A histidine, the residue that gives Hpt domains their name, lay at one edge of the site, on a largely helical surface mixing leucines and glycines with charged side chains. The target was a bacterial Hpt domain-containing protein, and the binder was a nanobody.

Target sequence: MIPQNQPGPLRISIDPDLRDLIPGFLQNRRLDIQALQEAVVVGNFDTIRTVGHRMRGDGGGYGFHMISEIGHALETAALQKNSQEITVRVQELTTYLGRIEVVYE

Starting nanobody: QVQLQESGGGLVQAGGSLRLSCAASGNIDDDDDYGWYRQAPGKEREFVAAILSGDITYYADSVKGRFTISRDNAKNTVYLQMNSLKPEDTAVYYCASVGRRYWGQGTQVTVSS

A model of the two together, with the target as the first chain:
Amino acid sequence: MIPQNQPGPLRISIDPDLRDLIPGFLQNRRLDIQALQEAVVVGNFDTIRTVGHRMRGDGGGYGFHMISEIGHALETAALQKNSQEITVRVQELTTYLGRIEVVYE
Amino acid sequence: QVQLQESGGGLVQAGGSLRLSCAASGNIDDDDDYGWYRQAPGKEREFVAAILSGDITYYADSVKGRFTISRDNAKNTVYLQMNSLKPEDTAVYYCASVGRRYWGQGTQVTVSS
């Protein structure tokens, strides 16, 4: 067997005090993806800004730095009504959630 | 920033009930995830229950079926209804704004045999 060019999972170290909440937190991010995809289709930039703002705060609080950065980018793109950037960031969030491996230390 | 004010602790006989309240104020629009933790003397703080966006709830195995977390968004208050209390539930109970990592000052619950 020869390992190929498969990227490994993204290991994210999270406060053990949050262990029991992480599945719910991540599920809410998946619901956010659905809400963002619907909002961008209809041009509801207020919803995108609000979701992005919440992701920015909650991402940071739970220790998911990348989620916080994506939330900030979504908020900024919504203020600029930049649907292309919003679509890119939604795909980035989708990819990120599929790659993470949470460890508790 | 968010301020959390706990109430409802006290002394109760085993088998009894208590309802804890946690009133949230300040910049509450930034965080919608709240939880309860507890710490008994000489023990590490442990998770009890949480209520997240969409009213999704989680419970520690030790309290499932006995404790219920809920909230009243009109009052910005989170509740922990504690039934069938045991001496092992004796602890200081802390309300937390999970996403912002703010903690209340704690309320003492003492369950006597």

All structures and binding outcomes here were predicted by computation, and none came from an experiment. Residues were numbered sequentially along each chain, not by an antibody scheme. Each design was built on and compared with the parent sequence, the best so far, and replaced it only if predicted to bind better.

At the start, the binder's Phe47, Ala50, Leu52 and Val98 gathered around target Leu21. Its Arg45 and Arg101 paired with target Asp17 and Asp15, respectively.

## Design 1

The predicted effect of p.Gly54Tyr + p.Val98Leu on binding was strongly positive. In CDR2, Gly54 had made no lasting contact, whereas the tyrosine lay against target Asn28 and Leu31 and hydrogen-bonded to target Asp32. In CDR3, Leu98 kept the valine's contacts with target Leu21 and Tyr62. The added aromatic surface seemed the likelier contributor, though neither replacement was tried alone. This became the parent sequence.

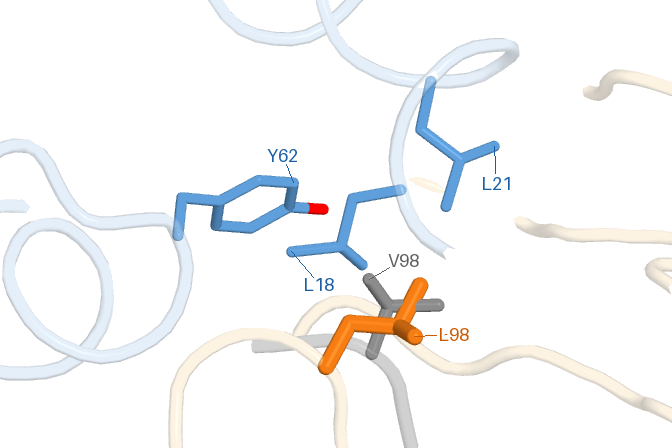
p.Val98Leu beside target Leu18, Leu21 and Tyr62, with the old side chain gray, the new one orange and target residues blue. These views use one predicted model apiece and draw its polar contacts as dashes; the text goes by what most predictions agree on, which may be fewer bonds.

## Design 2

Once p.Ser53Asp + p.Arg100Met was made, the binder was expected to grip about as tightly as the parent sequence. Like the serine, CDR2 Asp53 bonded to target Asn28 through its backbone. It added salt bridges to target Arg29 and Arg54 but sat close to target Asp32 and Asp58, so attraction and repulsion may have cancelled. In CDR3, Met100 gave up the arginine's contact with target Gly57.

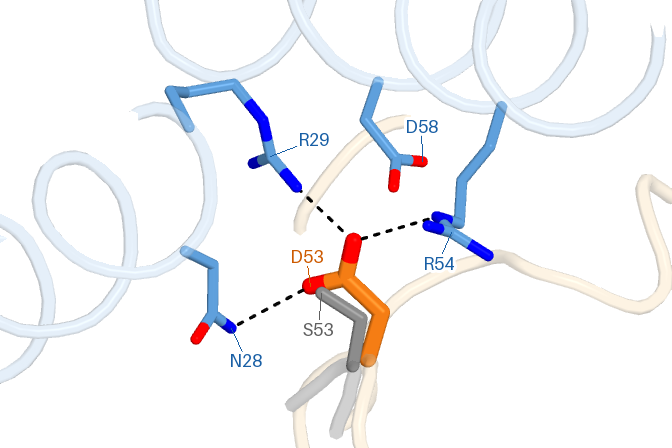
p.Ser53Asp among target Asn28, Arg29, Arg54 and Asp58.

## Design 3

The outcome of p.Asp29Trp + p.Tyr54Glu for engagement of the target was a large predicted loss. No reliable complex emerged, so the new contacts were unknown. In the parent sequence, CDR1 Asp29 had hydrogen-bonded to target His53, and Tyr54 had covered target Leu31. A glutamate there would plausibly have offered less nonpolar surface while bringing negative charge toward target Asp32.

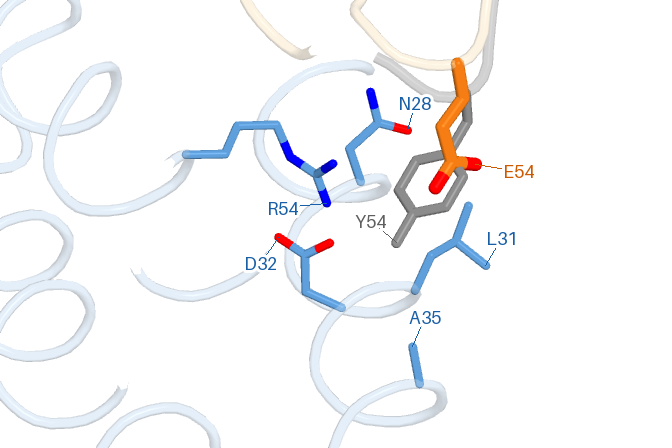
p.Tyr54Glu overlaid on the parent's pose, near target Asn28, Leu31 and Asp32.

## Design 4

The p.Asp29Lys + p.Tyr54Asp variant was predicted to bind far less tightly than the parent sequence. Again the binder could not be placed with confidence. An acid in place of Tyr54 may have faced the same repulsion from target Asp32. However, both this design and the previous one also removed binder Asp29, so the cause remained unassigned.

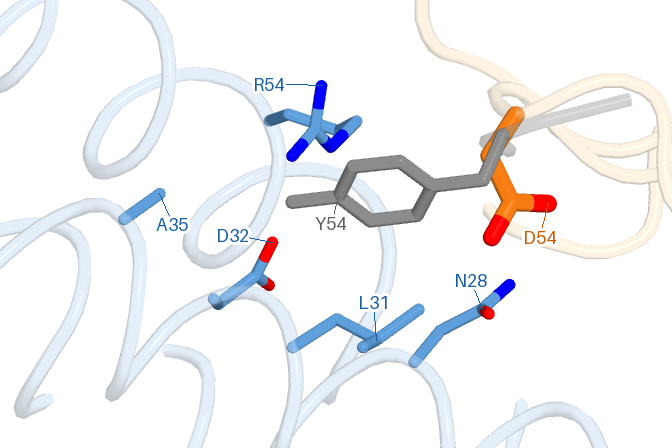
p.Tyr54Asp overlaid on the parent's pose, near target Asn28, Leu31 and Asp32.

## Design 5

For p.Ser53Arg + p.Tyr58Met + p.Gly99Pro, the computed effect on binding was strongly positive. Binder Arg53 kept the backbone bond to target Asn28 and formed salt bridges with target Asp32 and Asp58, despite nearby target arginines. In CDR2, Met58 still rested on target Leu21 and Gly24, without the tyrosine's hydrogen bond. In CDR3, Pro99 traded a backbone bond to target Gly61 for packing against Gly61 and Tyr62, perhaps also stiffening the loop.

Elsewhere, binder Asp29 switched from target His53 to Arg54, and binder Ile56 reached target Leu31. The replacements shared the credit and were all carried into the new parent sequence.

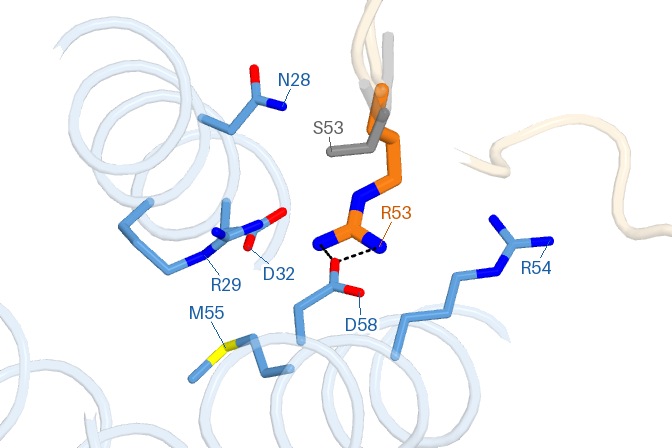
p.Ser53Arg among target Asn28, Arg29, Asp32, Arg54 and Asp58.

## Design 6

With p.Asp31Gln + p.Pro99Ser in place, the modelled grip was about as tight as that of the parent sequence. CDR1 Asp31 had only grazed target Arg54, and the glutamine found no stable partner. Ser99 retained contact with target Tyr62 and touched Asp58 instead of Gly61. Binder Asp30 took over the salt bridge to target Arg54 from Asp29, suggesting that neighbouring acids could substitute for each other.

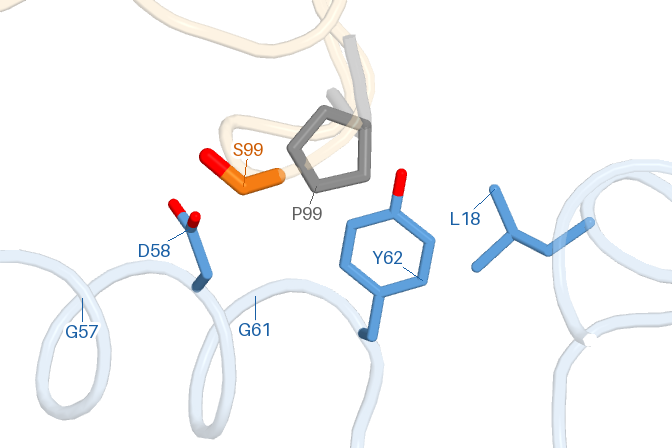
p.Pro99Ser beside target Asp58, Gly61 and Tyr62.

## Design 7

For target engagement, p.Leu98Ile + p.Arg101Gly brought a predicted loss. Ile98 touched target Leu21 as the leucine had. In CDR3, the glycine gave up the arginine's salt bridges to target Asp15 and Asp17, and binder Asp29 also parted from target Arg54. Lost charge pairing or a poorer fit of the isoleucine could have been responsible.

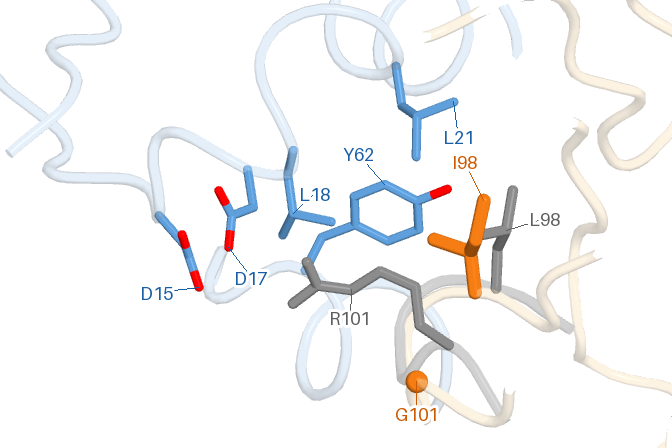
p.Leu98Ile and p.Arg101Gly near target Asp15, Asp17, Leu21 and Tyr62.

## Design 8

The variant carrying p.Arg53Tyr + p.Met58Phe + p.Pro99Thr was expected to bind much less tightly than the parent sequence. Binder Tyr53 kept the backbone bond but lacked the salt bridges to target Asp32 and Asp58. Phe58 touched target Gly24 but no longer Leu21, and Thr99 left target Gly61 and Tyr62 for Asp58. Nonpolar contact had thinned in several places, which may have mattered alongside the lost charge.

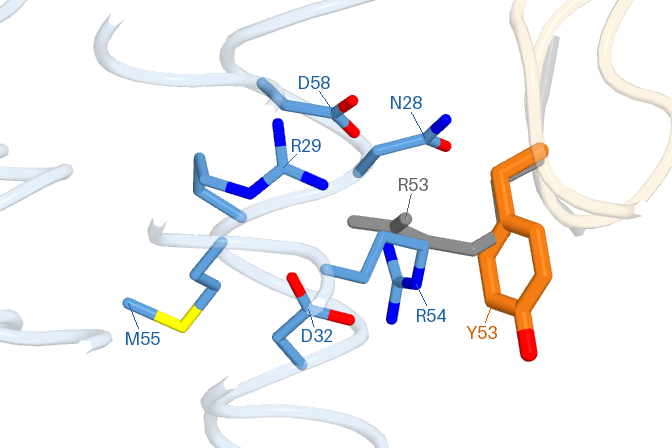
p.Arg53Tyr among target Asn28, Asp32, Arg54 and Asp58.

## Design 9

The modelled effect of p.Asp31Met + p.Pro99His on binding was negative. Met31 lay against target His53 and Arg54, which the aspartate had hardly reached. His99 kept the proline's partners and added a hydrogen bond to target Asp58. These gains did not explain the result, but losses elsewhere might have: binder Asp29 left target Arg54, and binder Ile56 slipped from target Leu31 to Gln27.

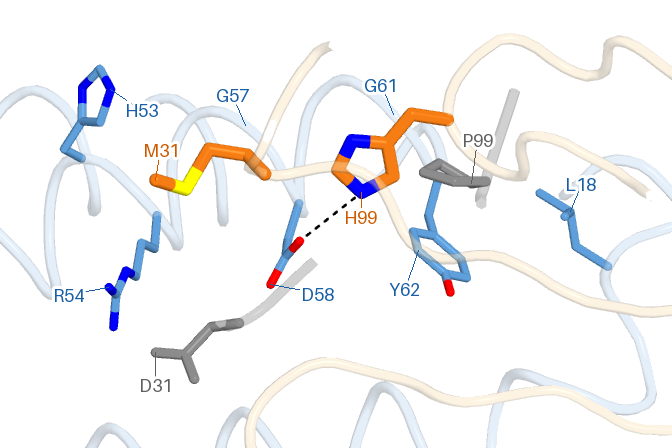
p.Pro99His and p.Asp31Met near target His53, Arg54, Asp58, Gly61 and Tyr62.

## Design 10

After p.Asp33Ile + p.Arg53Tyr, the binder was predicted to grip far more loosely than the parent sequence. CDR1 Asp33 had hydrogen-bonded to target Tyr62, which the isoleucine merely brushed. Binder Tyr53 offered a hydrogen bond to target Asp58 in place of the arginine's salt bridges. Removing the repulsion between binder Asp33 and target Asp58 apparently did not compensate.

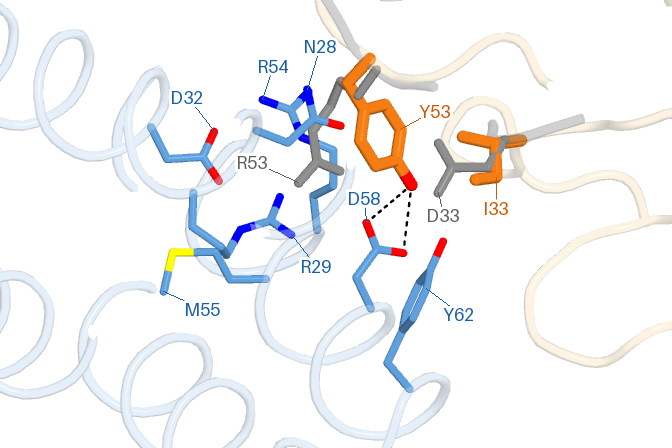
p.Arg53Tyr and p.Asp33Ile near target Asn28, Asp32, Asp58 and Tyr62.

## Design 11

The computed outcome of p.Arg53Asn + p.Met58Tyr for engagement was a large loss. Binder Asn53 added a hydrogen bond to target Asn28 but gave up the salt bridges. The restored Tyr58 bonded to the backbone of target Gly24 yet missed Leu21, which it had reached in design 1. The flexible methionine may have suited this later arrangement better than either aromatic ring.

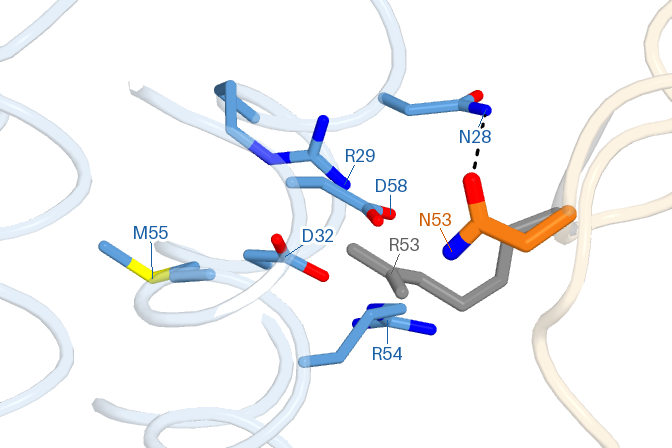
p.Arg53Asn among target Asn28, Asp32, Arg54 and Asp58.

## Design 12

The p.Ala50Lys + p.Leu98Arg + p.Arg100Lys variant was modelled as binding far less tightly than the parent sequence. It yielded no dependable pose. Binder Leu98 had rested on target Leu21 and CDR2 Ala50 had skimmed it, while Arg100 had no consistent partner. Crowding long, charged side chains against a nonpolar leucine was a likely cause.

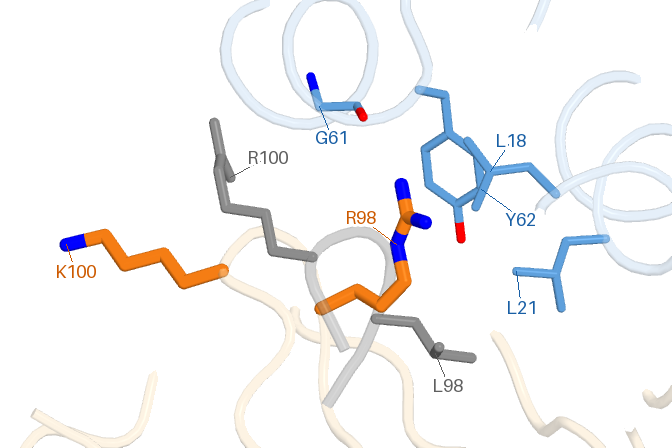
p.Leu98Arg and p.Arg100Lys overlaid on the parent's pose, near target Leu18, Leu21 and Tyr62.

## Design 13

The expected effect of p.Asp31Ser + p.Leu52Pro on binding was strongly negative. Ser31 was as peripheral as the aspartate had been. In CDR2, Pro52 lost the leucine's contact with target Gly24, the binder shifted, and the backbone bond from neighbouring Arg53 to target Asn28 disappeared. Proline restricts backbone geometry and may have distorted this loop.

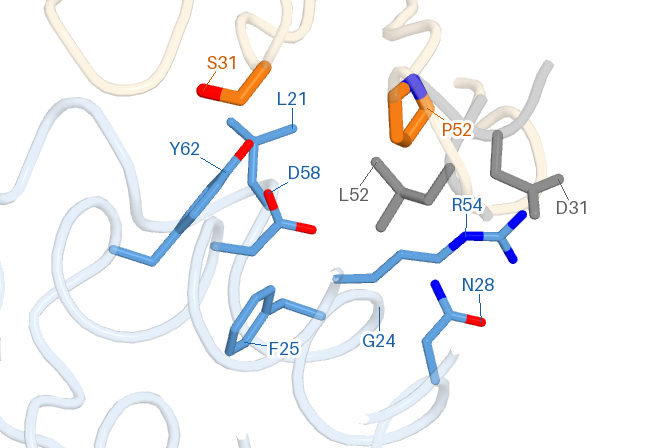
p.Leu52Pro and p.Asp31Ser near target Leu21, Gly24, Asn28 and Asp58.

## Design 14

Once p.Ile56Asn + p.Arg101Asn was introduced, the predicted grip roughly matched that of the parent sequence. In CDR2, Asn56 exchanged packing on target Leu31 for hydrogen bonds to target Asn28 and the Gly24 backbone. Asn101 lost the salt bridges to target Asp15 and Asp17. Either the new bonds offset that loss, or the bridges had contributed little.

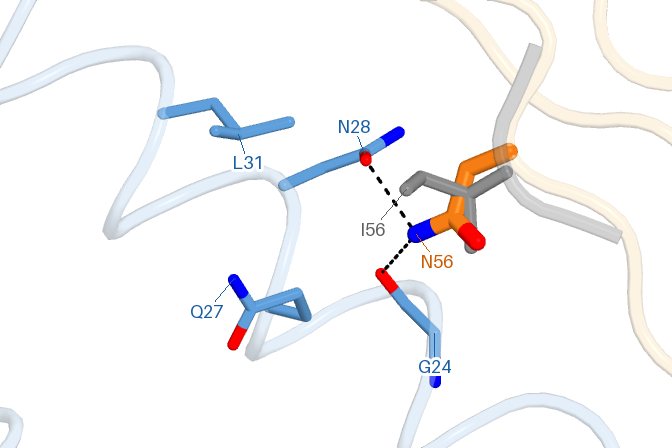
p.Ile56Asn beside target Gly24, Gln27, Asn28 and Leu31.

## Design 15

In terms of engagement, p.Arg53Ser + p.Pro99Gly + p.Arg101Gly produced a computed loss. Binder Ser53 hydrogen-bonded to target Asn28 in place of the arginine's salt bridges. Gly99 recovered its backbone bond to target Gly61 but lost the proline's packing, and Gly101 had no steady partner. Binder Asp29 returned from target Arg54 to His53. Undoing much of design 5 probably contributed.

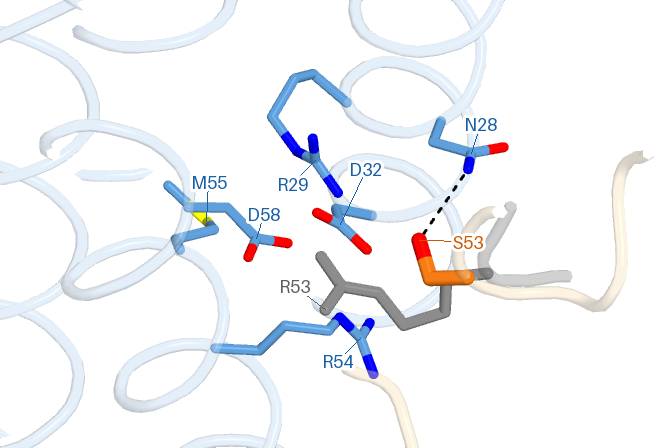
p.Arg53Ser among target Asn28, Asp32, Arg54 and Asp58.

## Design 16

The p.Asp29Glu + p.Arg53Gly variant was predicted to bind more tightly than the parent sequence. The longer Glu29 kept the salt bridge to target Arg54, and binder Asp30 gained a backbone bond to that same residue. Gly53 retained only the backbone bond to target Asn28, shedding both the salt bridges and the repulsion from target Arg29 and Arg54.

Arginine was therefore not essential at binder position 53. The less favourable designs with tyrosine, asparagine or serine there had all carried other replacements and lost the bridge from position 29 to target Arg54. Both replacements were kept.

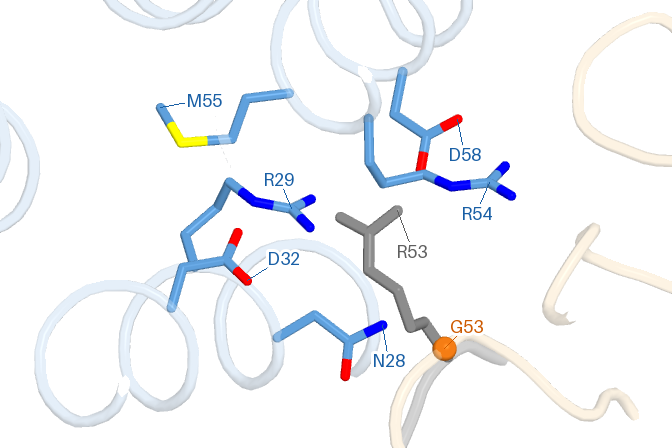
p.Arg53Gly among target Asn28, Arg29, Asp32, Arg54 and Asp58.

## What the predictions favoured

Design 16 was the best overall, with a confidently modelled interface and far better predicted binding than the start. It carried p.Asp29Glu + p.Ser53Gly + p.Gly54Tyr + p.Tyr58Met + p.Val98Leu + p.Gly99Pro.

Final nanobody: QVQLQESGGGLVQAGGSLRLSCAASGNIEDDDDYGWYRQAPGKEREFVAAILGYDITMYADSVKGRFTISRDNAKNTVYLQMNSLKPEDTAVYYCASLPRRYWGQGTQVTVSS

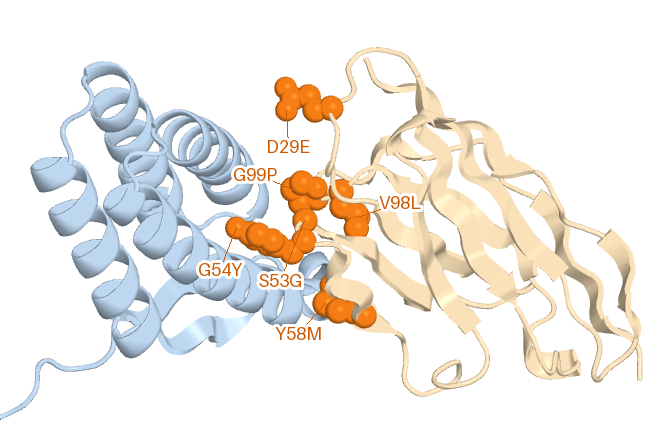
The whole final complex, with the target pale blue, the binder pale orange and side chains that differ from the start as orange spheres.

The predictions favoured nonpolar cover for target Leu21 and Gly24, supplied by binder Phe47, Leu52, Met58 and Leu98. They also favoured binder Tyr54, whose ring could cover target Leu31 while its hydroxyl bonded to target Asp32. Target Arg54 suited an acidic CDR1, finally pairing with binder Glu29 and Asp32. Target Asn28 took a backbone bond from binder position 53, where glycine sufficed. Target Tyr62 suited the hydrogen bond from binder Asp33 and a compact Pro99, although serine at 99 was tolerated.

Since replacements always came in groups, the warnings remained inferences. The predictions disfavoured positive charges against target Leu21, and, on the binder, acids at 54, proline at 52, tyrosine at 53 and aromatic replacements for Met58. Extra contacts alone did not ensure better predicted binding, particularly when existing ones were displaced.